# A nanobody against an HPF/RaiA family protein

The target is an HPF/RaiA family ribosome-associated protein from Actinomycetota.

Target sequence: MAWTVTVRVGSRVERERFDDLALALEAIEARGRELERTGPRETVNLRVRRFDPAQQVVARIELSGPERFIANVNGGVDVRGDGAVEAFEGRVRRRVIEQRKGESAYAALRRALSPG

Starting nanobody, numbered sequentially along the chain: EVQLVESGGGVVQPGGSLRLSCAASGFTFRLYTLYWYRQAAGIERELIASISVSGSIKYVDSVKGRFTISRDNSENTMYLQMNSLRAEDTGLYYCASSLSLSVPDEGVNPDYWGQGTLVTVSS

Co-folded model of the target and the binder:
Amino acid sequence: MAWTVTVRVGSRVERERFDDLALALEAIEARGRELERTGPRETVNLRVRRFDPAQQVVARIELSGPERFIANVNGGVDVRGDGAVEAFEGRVRRRVIEQRKGESAYAALRRALSPG
Amino acid sequence: EVQLVESGGGVVQPGGSLRLSCAASGFTFRLYTLYWYRQAAGIERELIASISVSGSIKYVDSVKGRFTISRDNSENTMYLQMNSLRAEDTGLYYCASSLSLSVPDEGVNPDYWGQGTLVTVSS
Repeated sequence: MAWTVTVRVGSRVERERFDDLALALEAIEARGRELERTGPRETVNLRVRRFDPAQQVVARIELSGPERFIANVNGGVDVRGDGAVEAFEGRVRRRVIEQRKGESAYAALRRALSPG
Repeated sequence: EVQLVESGGGVVQPGGSLRLSCAASGFTFRLYTLYWYRQAAGIERELIASISVSGSIKYVDSVKGRFTISRDNSENTMYLQMNSLRAEDTGLYYCASSLSLSVPDEGVNPDYWGQGTLVTVSS
């Protein structure tokens, strides 16, 4: 089975295919945490300060798959301008995944995609 | 702390083979894209092979068909099997890593570097 992870930071798009969902979710967390620390290009946001930076999504990491079937899973995380991360599921109508007490957005995403 | 330690360099005759190893510690190896760079005298360090988190591989044309990159995530080790070595393959070989999903063609500044291992191909 193939899973696709897509990372969008500004106009840049990175895409990679994984055969292992657990590895894909680990890679999402590693990349997301890096984006939390380094911050997407924050200087661009200064020109539009009429928007609250904490509300602005500056990076999105999406997961879709498995590729073999049309009825596939879609979800991911959004990284906001202040570094906050929020998990979601769905493709067109995205739904926030509610984090449990002490749960990271990444753990919430993993929980939602691996009901197990 | 993070360490990347190359080994396997040495002196070999043209047409010979060498296998380089890069032992890693201090970071989650399986989540990093890994690279081999080489630096010959008088030229800039060049990327010659890379292997992504998912196992996607790229080579520069000059080593395709002769060199094979691989990774063993259970041993935190990357390898470069070098066959049909030529005099122009002489140089310092560095391993490097970055937290990246895709295998970059160019323009990437790796997060971590090894110290290099010398490969000399001479008659």

Every structure and binding outcome here is predicted rather than measured.

## The CDR loops on the helix and strands

Next to the starting design, the V53I/L101T variant is predicted to bind worse. Binder Val53 originally packs against target Phe18 and Leu23, and binder Leu101 against target Val5 and Val7. The variant has no reliable pose, and either mutation could be disturbing this nonpolar packing.

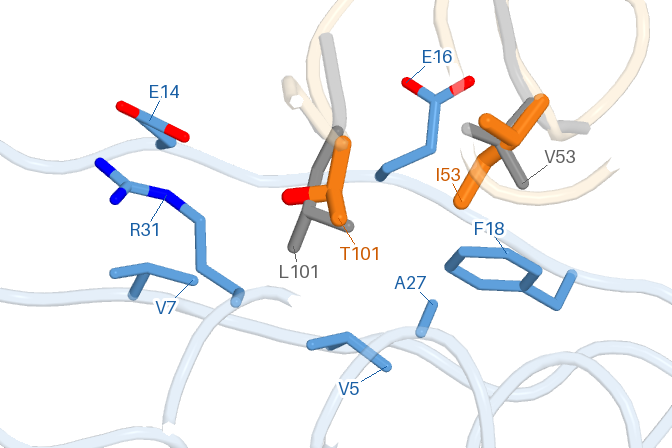
V53I/L101T laid onto the earlier pose near target Val5, Val7 and Phe18, with old side chains gray, new ones orange and target residues blue. These views use one predicted model apiece and draw its polar contacts as dashes; some don't hold up in repeat predictions, and the text doesn't count them.

L31N in the binder's CDR1 weakens predicted binding. The leucine rests against target Glu26, whereas the asparagine variant cannot be placed with confidence. A shorter, polar side chain probably packs less well here.

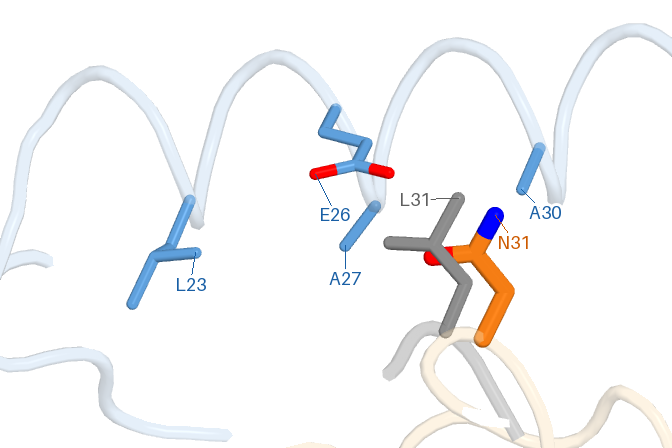
L31N beside target Leu23, Glu26, Ala27 and Ala30.

With S100R, the binder is expected to hold the target more tightly. The serine has no steady contact, but arginine forms salt bridges with target Glu14 and Glu34 and packs against Glu14 and Arg31. These gains apparently outweigh the nearby positive charges of target Arg12 and Arg31, and this variant becomes the running best.

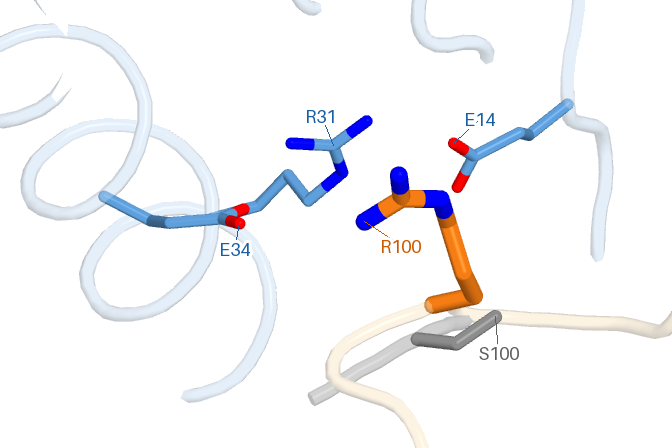
S100R with target Glu14, Arg31 and Glu34.

The L31N/V53K variant's computed affinity is far lower than that of the running best. It replaces binder Leu31, which lies against target Glu26 and Ala27, and puts a charge where the valine meets target Phe18 and Leu23. No dependable pose emerges, and the lysine's share of the loss is unknown.

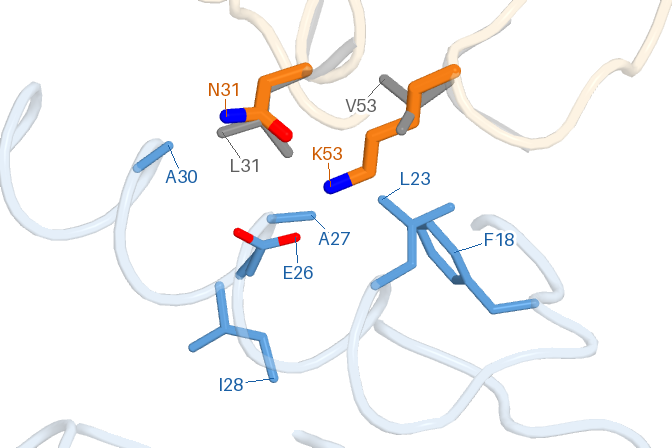
L31N/V53K laid onto the earlier pose near target Phe18, Leu23, Glu26 and Ala27.

In the next trial, D105S/V108A is predicted to leave binding about unchanged. Neither CDR3 position contacts the target steadily, before or after. Binder Val53 loses touch with target Leu23 at no evident cost, and the mutations are not kept.

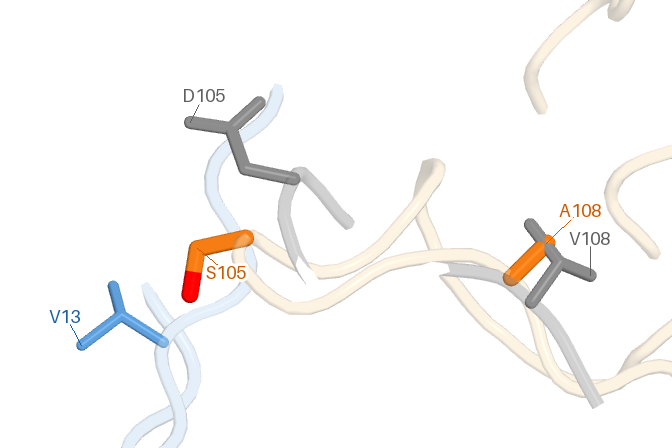
D105S/V108A with target Val13.

Against the running best, R30H/L101T is predicted to bind far worse, with no trustworthy pose. Binder Arg30 had formed a salt bridge with target Glu26, while binder Leu101 covered target Val5, Val7 and Glu16. Histidine is mostly neutral and threonine offers less nonpolar surface, so either could be responsible.

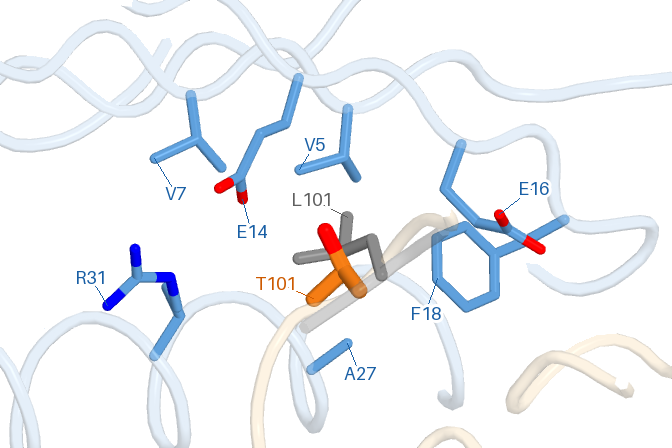
L101T among target Val5, Val7, Glu14 and Glu16.

L31N, now alone on the S100R background, greatly weakens modelled binding. Again the complex is too uncertain to inspect, but the leucine's packing against target Glu26 and Ala27 seems important. This mutation could by itself account for the poor showing of L31N/V53K.

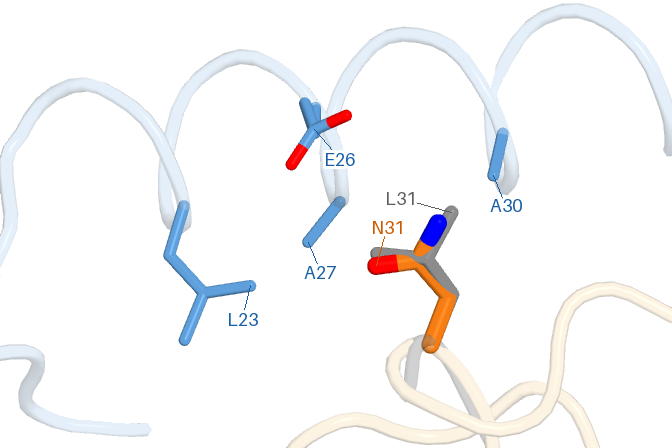
L31N laid onto the earlier pose beside target Leu23, Glu26, Ala27 and Ala30.

With V53G/S56Y, the binder is expected to bind far less tightly. Glycine removes the side chain that meets target Phe18 and Leu23, and tyrosine replaces a serine hydrogen-bonded to target Glu16. The variant has no convincing pose, and this trial cannot separate the two effects.

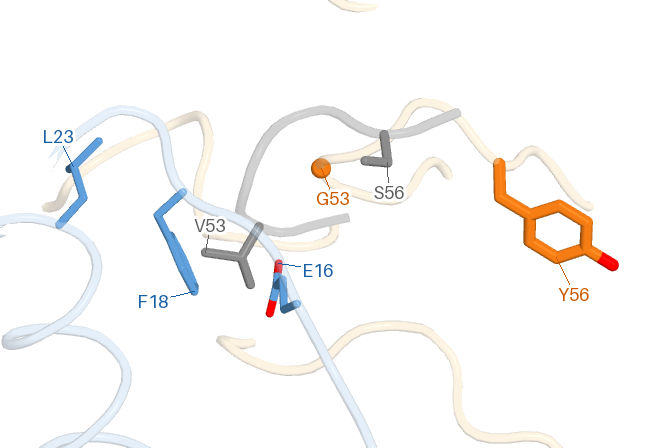
V53G/S56Y with target Glu16, Phe18 and Leu23.

## Around the target's glutamates

The G107N/D111N variant's predicted affinity is higher than that of the running best. Binder Asp111 sits close to the like charge of target Glu34, whereas neutral asparagine hydrogen-bonds to it. Binder Ser102 also gains hydrogen bonds to target Glu14, as binder Arg100 stops packing there. Position 107 makes no steady contact, so relief of repulsion is the likelier explanation, though it is not isolated. Both mutations are carried forward.

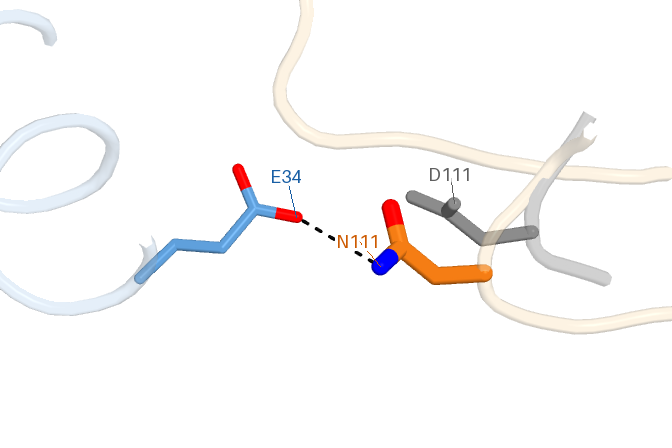
D111N beside target Glu34.

In the following trial, N111R is predicted to weaken binding greatly. The hydrogen bond to target Glu34 becomes a salt bridge, which looks favorable and does not explain the result. Binder Leu31 shifts from target Ala30 to Ala27 and binder Val53 leaves target Leu23, so the long arginine may alter how the nanobody sits.

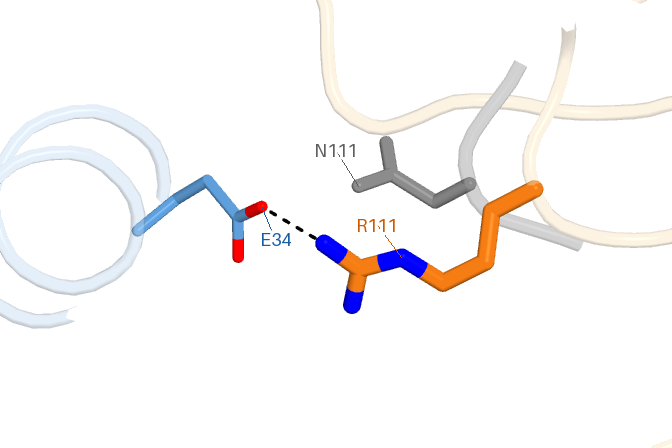
N111R beside target Glu34.

Next to the running best, L99D binds far worse in the prediction and yields no reliable pose. Binder Leu99 lies against Ala30 and Glu34 on the target helix. Aspartate would presumably sacrifice that packing while bringing a negative charge up to the glutamate.

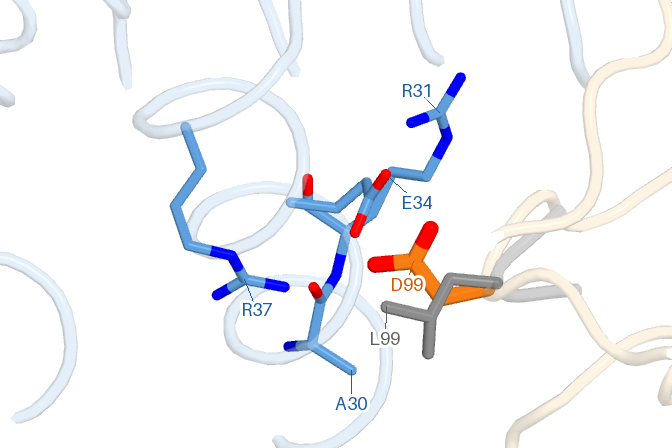
L99D with target Ala30, Arg31, Glu34 and Arg37.

S52H/R100N, spanning CDR2 and CDR3, sharply weakens computed binding and leaves the pose uncertain. In the running best, binder Ser52 hydrogen-bonds to target Glu16, while binder Arg100 only grazes target Glu14. Histidine may be too bulky for the serine's site, but losing the previously helpful arginine could matter too.

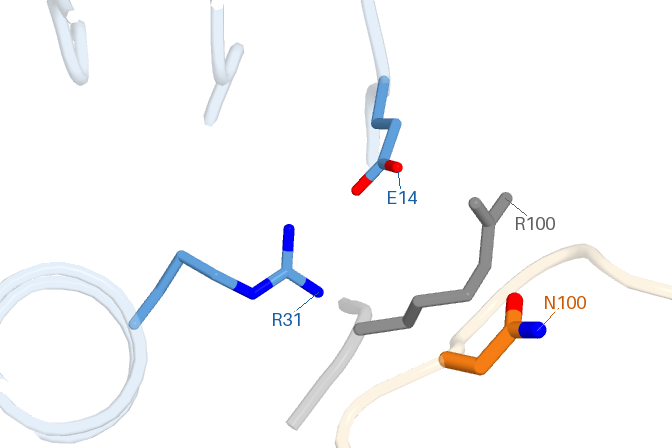
R100N near target Glu14 and Arg31.

With R30N, the binder is expected to grip the target much more weakly, and it cannot be positioned with confidence. Short, neutral asparagine cannot reproduce the arginine's salt bridge to target Glu26. As this mutation stands alone, it is better evidence than R30H/L101T that the charge pair matters.

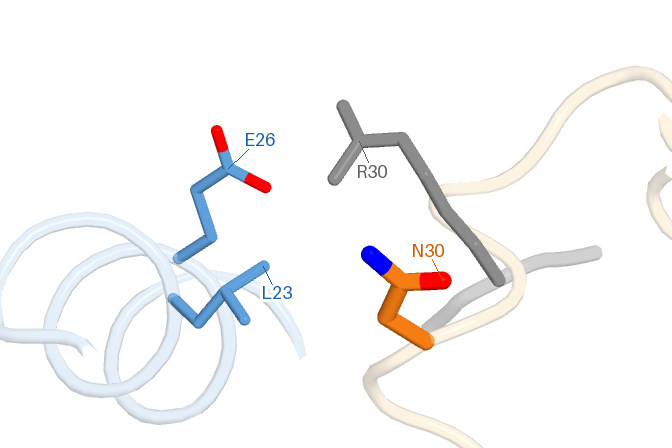
R30N near target Leu23 and Glu26.

## CDR2 at the strand and CDR3 alongside

The S56K/L99I variant's modelled affinity is far below that of the running best. Lysine merely brushes target Glu16, where serine made a hydrogen bond, and isoleucine still packs against target Ala30 and Glu34. Binder Ser102 also loses its hydrogen bonds to target Glu14. The lost polar contacts may contribute, but neither mutation can be singled out.

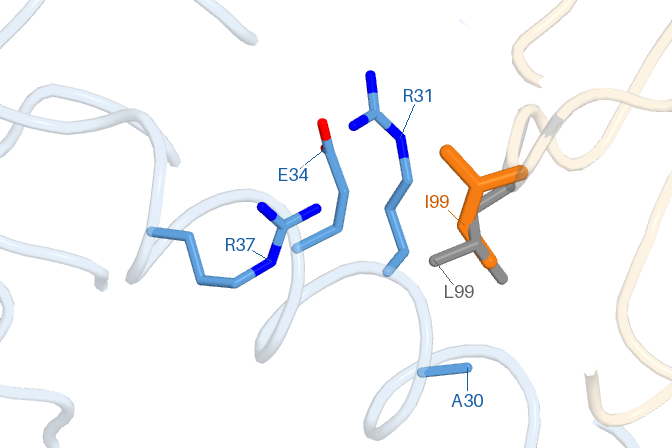
L99I with target Ala30, Arg31, Glu34 and Arg37.

In the next trial, S56Y/P104T is predicted to strengthen binding. Tyrosine trades the serine's hydrogen bond for packing against target Glu16 and Arg17, plausibly using its ring against their aliphatic stems, and binder Ser54 gains a backbone hydrogen bond to target Glu16. Position 104 has no steady contact, though it could influence loop shape. Both mutations are kept, and the tolerance of tyrosine suggests that glycine was the problem in V53G/S56Y.

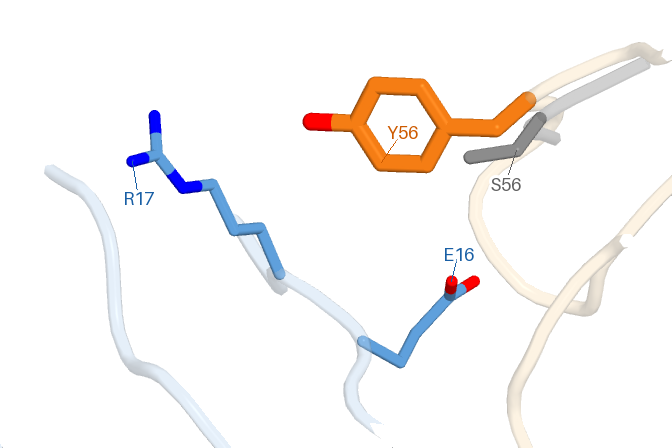
S56Y with target Glu16 and Arg17.

Compared with the running best, S54N/S102Y is predicted to bind far worse. Binder Asn54 keeps most of the serine's contacts but lacks its side-chain hydrogen bond to target Glu16. Binder Tyr102 exchanges packing against target Glu14 for a backbone-to-backbone hydrogen bond with target Arg15, and binder Tyr56 comes off target Arg17. One or both larger side chains may fit this strand poorly.

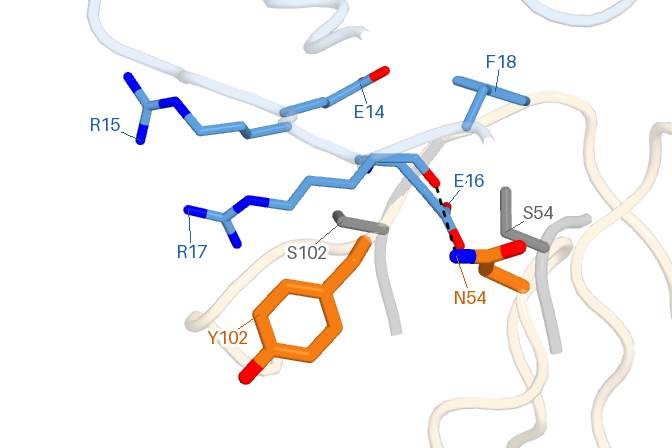
S54N/S102Y along target Glu14 to Phe18.

Y56K/L99M, in CDR2 and CDR3, leaves predicted binding about as it is. Lysine makes only glancing contact with target Glu16 and Arg17, while methionine keeps the leucine's contacts and adds packing and a backbone hydrogen bond with target Arg31. A loss and a gain may be cancelling, and the pair is not kept. Since lysine is tolerated here, beta-branched isoleucine becomes the likelier culprit in S56K/L99I, although the backgrounds differ.

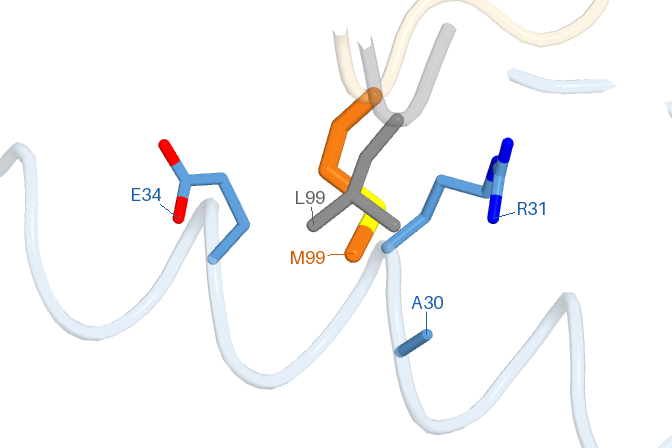
L99M with target Ala30, Arg31 and Glu34.

## The interface as a whole

The overall best design is S56Y/S100R/P104T/G107N/D111N. It is predicted to bind far better than the start, with moderate confidence in the modelled interface.

Final sequence: EVQLVESGGGVVQPGGSLRLSCAASGFTFRLYTLYWYRQAAGIERELIASISVSGYIKYVDSVKGRFTISRDNSENTMYLQMNSLRAEDTGLYYCASSLRLSVTDENVNPNYWGQGTLVTVSS

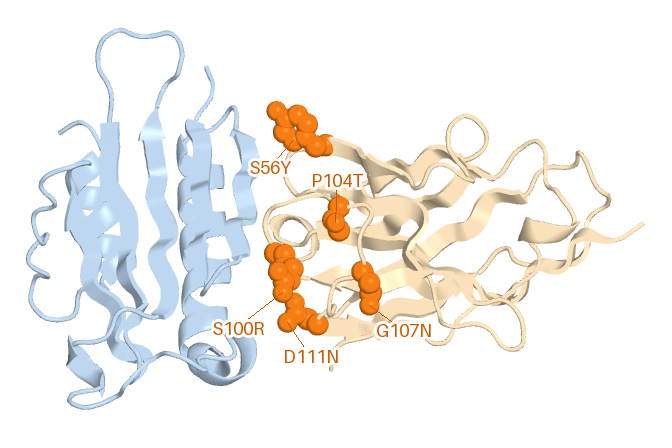
The final complex, with the target pale blue, the binder pale orange and side chains that differ from the start as orange spheres.

The predictions favor nonpolar side chains on the target's helix and neighboring strands: binder Leu31 against target Glu26, and leucine or perhaps methionine at binder position 99 against target Ala30 and Glu34. Binder Val53 and Leu101 also look worth keeping, although each is only ever changed alongside another residue.

The target's glutamates each favor a different partner. Target Glu26 pairs with binder Arg30, whereas target Glu34 does better with neutral asparagine at binder position 111 than with aspartate or arginine. Target Glu16 suits the binder's small Ser52 and Ser54, with Tyr56 alongside. Near target Glu14, arginine is favored over serine at binder position 100, though its early salt bridges are absent from the final model.

The predictions argue against asparagine at binder positions 30 and 31, against aspartate facing target Glu34, and against assuming that an extra salt bridge means tighter binding.